Interviewer: The target is a YlmC/YmxH family sporulation protein from Bacillota: MLLSELAEKEIVNLHDGAKLGTMGESDIRINDQGGIEAIIVSPRANHVWFLAKNSNRENENIVIPWQAVKKIGNEVIIVDIDIPSL

The starting design is a nanobody: AVQLQASGGGFVQPGGSLRLSCAASGFKSSILVMGWFRQAPGKEREFVSYIWVSSGSTYYEDSVKGRFTISRDNSKNTVYLQMNSLRAEDTATYYCAATVGGYLGRNPEYWNYWGQGTQVTVSS

Here is the predicted structure of the unmutated complex.
């Protein structure tokens, strides 16, 4: 699978049904061994940053561990992560 | 049961050094980030540093940058905070914290797992 093919896919959280943004609006953290460590979803990229109650937006990211990815489909990436409300 | 065990606090003179340890147990293999916070009497708990367990990437609060170093030993599921050039304002209870995903940042509410505090006192 090519990185460019991931960019158009939407990230959907199975835990609560939330849309977390697209892979193209996200970053991927790669560890020192070349493995994918996490998907980094910026609050600004997923359009929820302006809803943060405490305005704690200094490099505040949603971090999805790679192990939380359950399925990579044609149009969506299914993740299962508990993201508490702020 | 998930546990974070912090240790290594003590009394030290200004300019001195201490090394804190935080051992993690009871987690599945999914700890993503471990970090340190501190709280002085009458003050809010404040961010100190965190480290990505797998990659070793680090982030520091500006007031400790250059003086404190976070590191990890993955064979022991342990992180360390080396504190050098200690000052009186570093006096606080230091807390270890961990996350397995979700929000990440300076806000203590983003961190779901906490250890017991260890006291650091910097005094003449």
């Amino acid at each position: 699978m090519l990185l460019s093919e991931l960019a158009e896919k939407e990230i959907v959280n199975l835990h609560d049904g939330a849309k977390l943004g697209t892979m193209g609006e996200s970053d991927i953290r790669i560890n020192d061994q070349g493995g994918i460590e996490a998907i980094i979803v910026s609050p600004r990229a997923n359009h929820v940053w302006f809803l943060a109650k405490n305005s704690n937006r200094e490099n505040e990211n949603i971090v999805i561990p790679w192990q939380a990815v359950k399925k990579i489909g044609n149009e969506v990436i299914i993740v299962d992560i508990d993201i508490p409300s702020l | 049961a998930v546990q974070l065990q912090a240790s290594g606090g003590g009394f030290v003179q200004p300019g001195g050094s201490l090394r804190l340890s935080c051992a993690a147990s009871g987690f599945k293999s999914s700890i993503l980030v471990m970090g340190w916070f501190r709280q002085a009497p009458g003050k809010e708990r404040e961010f100190v540093s965190y480290i990505w367990v797998s990659s070793g990437s680090t982030y520091y609060e500006d007031s400790v940058k250059g003086r404190f170093t976070i590191s990890r030993d993955n064979s022991k599921n342990t992180v360390y905070l080396q504190m050098n050039s200690l000052r009186a304002e570093d006096t606080a209870t230091y807390y270890c914290a961990a996350t397995v995903g979700g929000y990440l940042g300076r806000n203590p509410e983003y961190w779901n797992y906490w250890g017991q505090g260890t006291q650091v006192t910097v005094s003449s």

How does it sit?

Designer: All structures and binding outcomes here are computed, not measured. With each chain numbered sequentially, binder G102 and L104 in CDR3 pair backbone to backbone with target V63 and N61. In CDR2, W52 lies across target strand residues, with nearby serines adding hydrogen bonds.

Interviewer: Binder W52 rests on target R29, E37, A38, I40 and V63, and G102 pairs with that valine. Is W52S/G102F an improvement or a regression?

Designer: A large predicted regression, with no reliable placement on the target. Losing the broad indole or crowding the paired backbone could each be responsible. The start remains the parent, our best design so far.

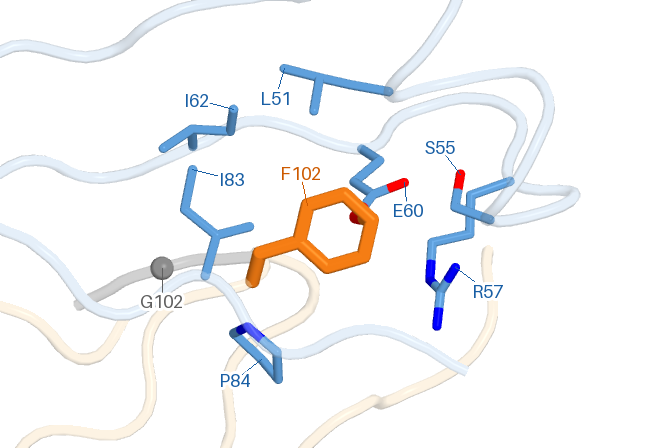
G102F is shown with the old residue gray, the new one orange and target residues, including E60, I62 and I83, blue. Throughout, dashed lines are the polar contacts of just the one model drawn; some don't hold up in repeat predictions, and the text doesn't count them.

Interviewer: Binder E109 has no steady partner. Weaker or stronger with E109R?

Designer: Neither, by prediction, so the parent stays. Arginine only grazes target L86, suggesting that this position is too peripheral for a charge reversal to matter.

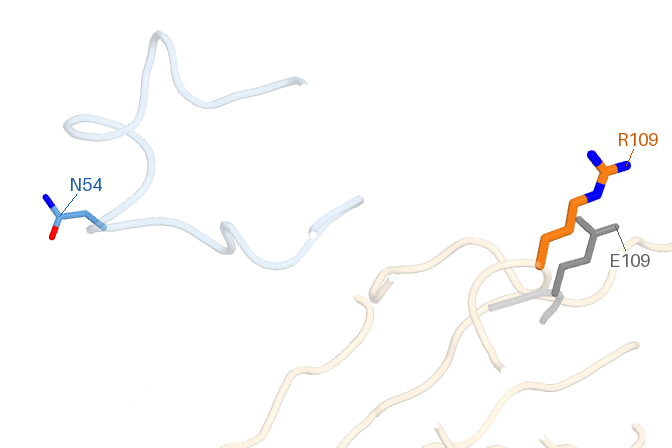
E109R is shown with target N54.

Interviewer: Binder L104 pairs with target N61 and leans on V63. Would swapping the parent for L104M improve binding?

Designer: No, it is a predicted setback, and the bound arrangement becomes uncertain. Flexible methionine may brace the loop less well than branched leucine.

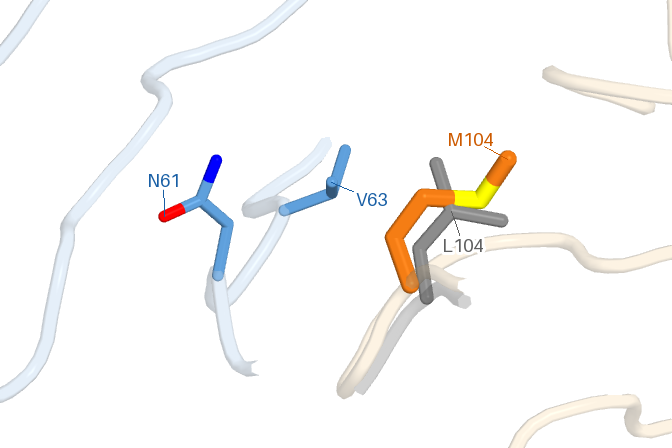
L104M is shown with target N61 and V63.

Interviewer: Binder L32 sits against target V63 and P65, and V100 brushes that proline. How would L32R/V100I change the interaction?

Designer: It is predicted to weaken it greatly, leaving no convincing pose. A charge on that nonpolar patch is plausibly costly, though the larger isoleucine could contribute.

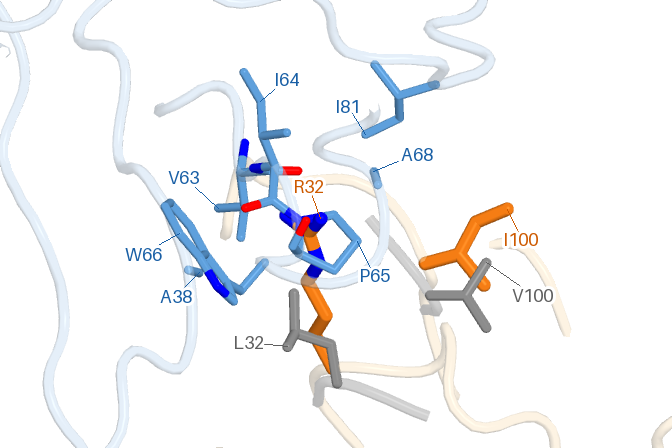
L32R/V100I is laid onto the parent's pose near target V63, P65 and I81.

Interviewer: Binder S57 hydrogen-bonds to target R29, while Y110 contacts target E60 and L86. Does S57T/Y110P bind better?

Designer: No, predicted binding stays about the same, and the parent stands. Threonine keeps the bond, while proline only skims target R57 and E60. Binder N107 gains a hydrogen bond to target E60, perhaps offsetting losses that include the bonds from binder S55 to target E37.

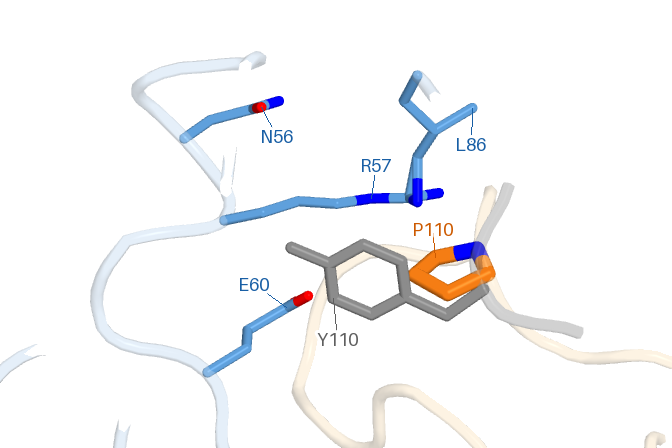
Y110P is shown with target N56, R57, E60 and L86.

Interviewer: Binder R106 lightly touches target E60. If R106N were the only difference, would binding remain the same?

Designer: No, it is predicted to increase, and this mutant becomes the parent. Asparagine makes only glancing contact with target N59 and E60, so the contacts don't explain the gain.

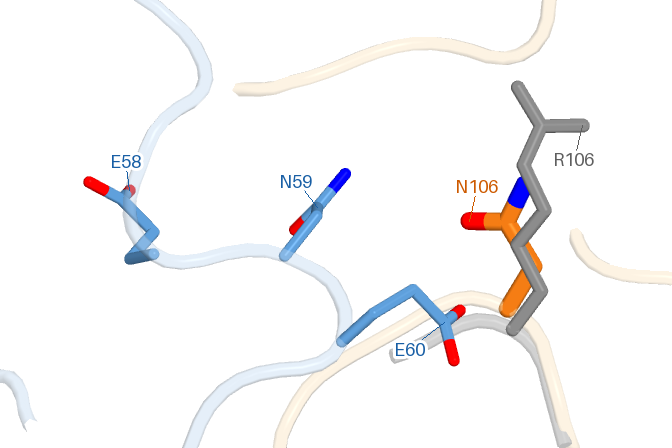
R106N is shown with target E58, N59 and E60.

Interviewer: Binder Y103 lies against target I62, I83 and L86. L104 now contacts target E58 and V63 and pairs with E60 and N61. Is Y103R/L104F an improvement or a regression?

Designer: A predicted regression. Arginine retains only target I83, while phenylalanine keeps N61 and V63 but loses E58 and the E60 backbone bond. The loop may seat less well, though this pair alone cannot show which mutation is responsible.

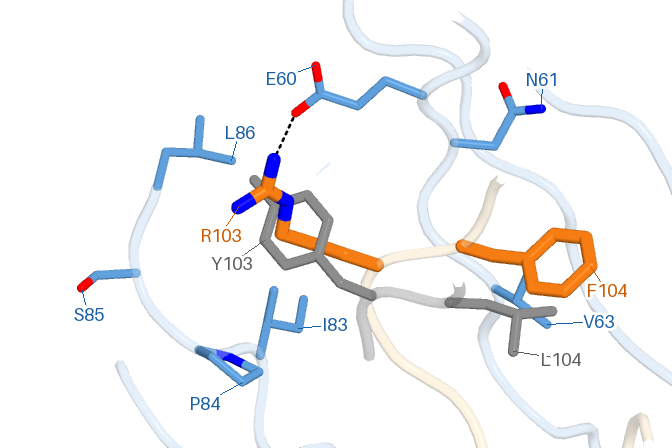
Y103R/L104F is shown with target E60, N61, V63 and I83.

Interviewer: Binder S55 touches target N31 and hydrogen-bonds to E37, while binder T99 has no steady contact. Weaker or stronger with S55W/T99L?

Designer: Stronger in the prediction, so both carry forward. Tryptophan covers target N31 and D32 and hydrogen-bonds to the I30 backbone, while leucine just reaches target V63. The new contacts may outweigh packing lost by binder L32 and W52, but neither mutation can take sole credit.

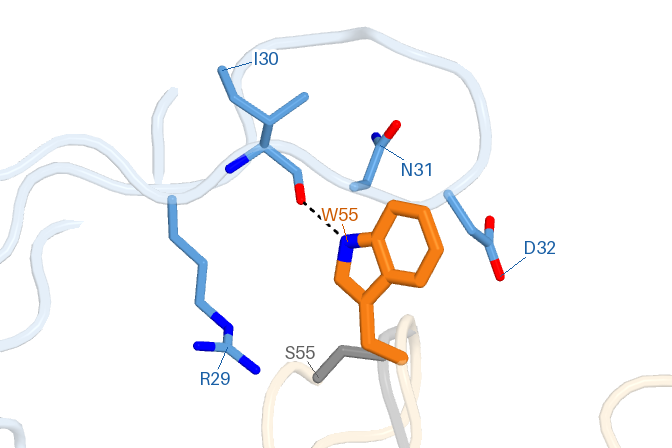
S55W is shown with target R29, I30, N31 and D32, the old binder laid onto the new pose.

Interviewer: Binder Y103 still meets target I62, I83 and L86, and L104 meets target E58 while pairing with E60 and N61. Would switching to Y103F/L104N improve binding?

Designer: No, it is a severe predicted setback, without a dependable pose. Polar asparagine may be a poor substitute for leucine's packing, although the missing tyrosine hydroxyl could also matter.

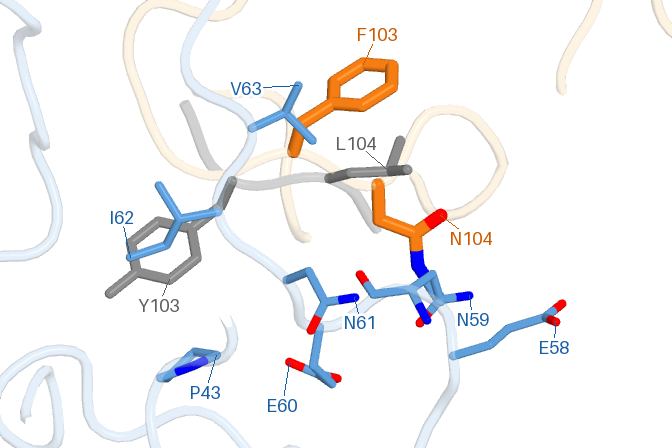
Y103F/L104N is shown with target E58, E60, N61 and I62.

Interviewer: Binder G101 skims target V63, P65 and I81. How would G101W/L104N, which also replaces that backbone-paired leucine, change the interaction?

Designer: It is expected to weaken it sharply. No trustworthy pose emerges. Tryptophan may not fit where glycine sits, but L104N appears in both this mutant and the previous one, so the cause is unresolved.

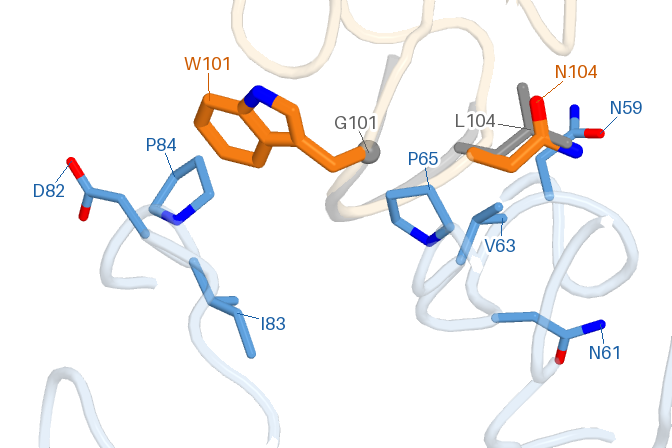
G101W/L104N is shown with target N61, V63, P65 and I83.

Interviewer: Binder L99 grazes target V63, and G102 pairs with its backbone. With only L99F/G102A changed, would binding remain the same?

Designer: No, it is predicted to decrease. Phenylalanine settles against target V63 and alanine keeps the pairing, but binder L104 loses its backbone bonds to target E60 and N61. Added bulk at either position may displace the loop.

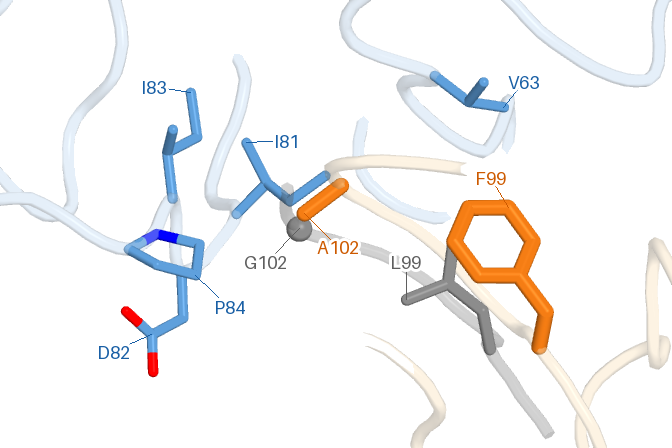
L99F/G102A is shown with target V63, I81, I83 and P84.

Interviewer: Binder Y103 rests on target I62, I83 and L86. Is Y103R alone an improvement or a regression?

Designer: A large predicted improvement, making it the parent. Arginine lies along target E60, P84 and L86 and hydrogen-bonds to the backbones of E60 and P84. Its long reach and multiple donors probably let it bridge the two target loops. That casts suspicion on L104F in the earlier pair, although the parent has changed since.

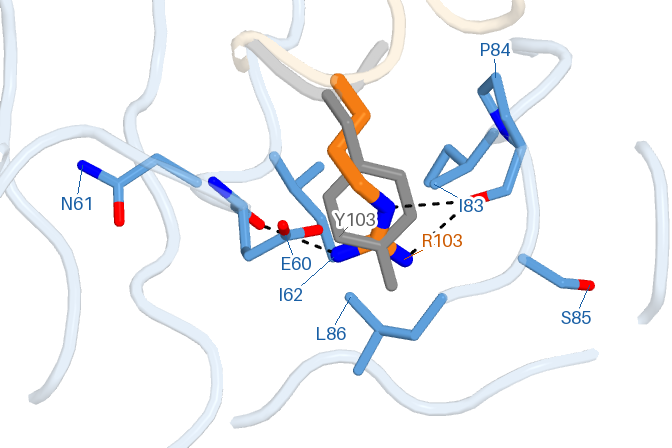
Y103R is shown with target E60, I62, I83, P84 and L86.

Interviewer: Binder L32 now contacts target E37 and P65. Weaker or stronger with L32I?

Designer: Neither, as modelled, so leucine stays. Isoleucine keeps both contacts and adds target V63, while binder W52 loses that valine and L104 loses target E58. The gains and losses may simply cancel.

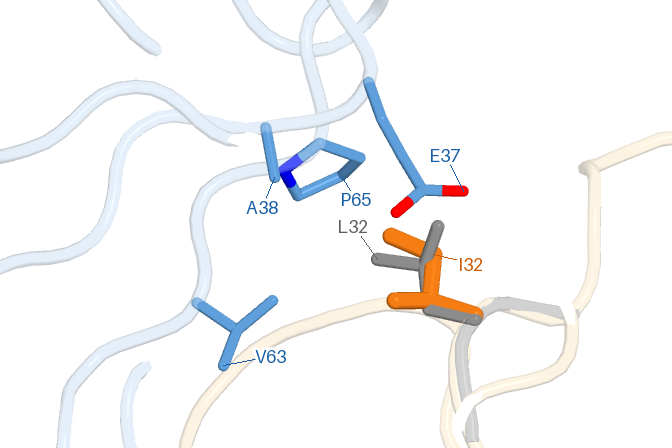
L32I is shown with target E37, A38, V63 and P65.

Interviewer: Binder S29 brushes target Q67, and G105 brushes target N59 and E60. Would adopting S29N/G105Y improve binding?

Designer: No, it is a major predicted setback. Asparagine finds no steady partner. Tyrosine leans on target E60, which binder R103 stops packing against, and the parent's contacts from Y50 and Y59 to target N56 disappear. Tyrosine may disturb that target loop, though its effect isn't isolated.

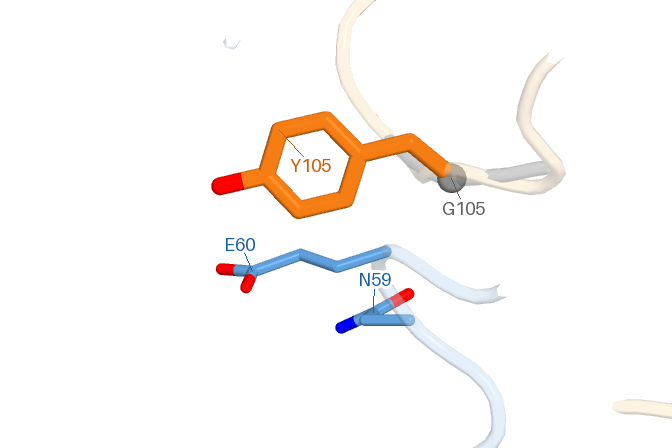
G105Y is shown with target N59 and E60.

Interviewer: Binder S57 now only just reaches target R29. How would S57Y change the interaction?

Designer: It is predicted to weaken it greatly. Tyrosine has no lasting contact, binder Y50 loses hydrogen bonds to target N56 and E58, and binder W52 loses its own to E58. Since threonine is tolerated in an earlier pair, the likely problem is a bulky ring rearranging its neighbours.

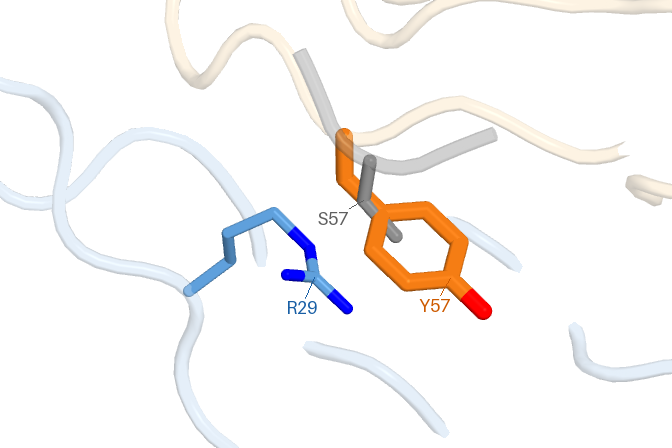
S57Y is shown with target R29.

Interviewer: Binder W55 covers target N31 and D32 and bonds to the I30 backbone. Does W55F bind better?

Designer: No, computed binding stays about level, and tryptophan is kept. Phenylalanine preserves the packing without the hydrogen bond, suggesting that the aromatic surface matters more than that bond.

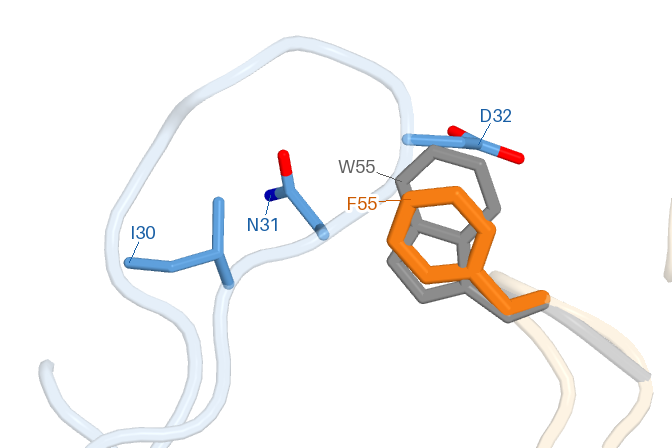
W55F is shown with target I30, N31 and D32.

Interviewer: Binder L104 rests on target E58 and pairs with E60 and N61. If L104F were the only difference, would binding remain the same?

Designer: No, it is predicted to fall steeply. Phenylalanine keeps those contacts and adds target N59 and V63. However, binder Y50 and W52 lose their hydrogen bonds to target E58, and binder Y59 leaves target N56. The ring seems to gain local packing at CDR2's expense.

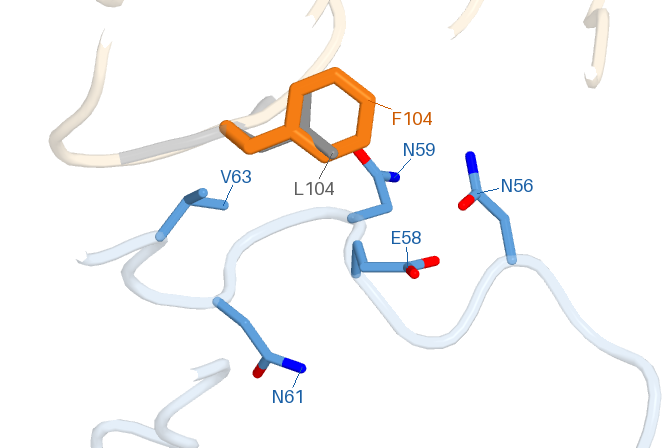
L104F is shown with target N56, E58, N59, N61 and V63.

Interviewer: Binder G101 lightly touches target V63, P65 and I81, and L104 has its same partners. Is G101V/L104H an improvement or a regression?

Designer: A large predicted regression. Valine presses against target P65 and I81, and histidine keeps leucine's contacts. Yet binder R103 lets go of target P84, and binder Y50 loses its bond to target E58. Either mutation might shift the loop enough to break the arginine bridge.

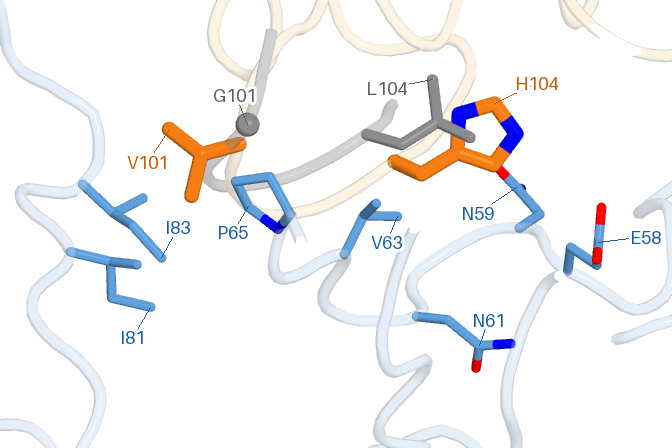
G101V/L104H is shown with target E58, N61, P65 and I81.

Interviewer: Which design ranks best overall?

Designer: The one carrying S55W/T99L/Y103R/R106N, with a confidently modelled interface and far better predicted binding than the start: AVQLQASGGGFVQPGGSLRLSCAASGFKSSILVMGWFRQAPGKEREFVSYIWVSWGSTYYEDSVKGRFTISRDNSKNTVYLQMNSLRAEDTATYYCAALVGGRLGNNPEYWNYWGQGTQVTVSS

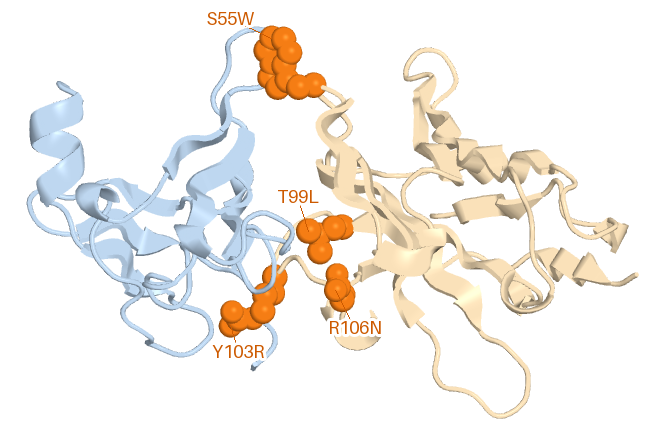
The whole final complex shows the target in pale blue and the binder in pale orange, with side chains that differ from the start as orange spheres.

Interviewer: What does this target want from a binder?

Designer: The predictions favor a CDR3 whose backbone pairs with target E60, N61 and V63 through G102 and L104, with arginine at 103 bridging target E60 and P84. They prefer leucine at binder position 104 and asparagine over arginine at 106.

In CDR2, they favor Y50 and W52 hydrogen-bonding to target E58, Y59 against target N56, and a small residue at 57. An aromatic at 55 suits target N31 and D32, though its benefit is only seen alongside binder L99. Leucine or isoleucine serves at binder position 32, beside target P65.

They argue against replacing binder L104 or putting a ring at 57. Less certainly, since the evidence comes from paired mutations, they disfavor shrinking W52, charging position 32 or enlarging the glycines at 101, 102 and 105. Extra local packing is not expected to help when it costs the hydrogen bonds to the target loop from N56 to N61.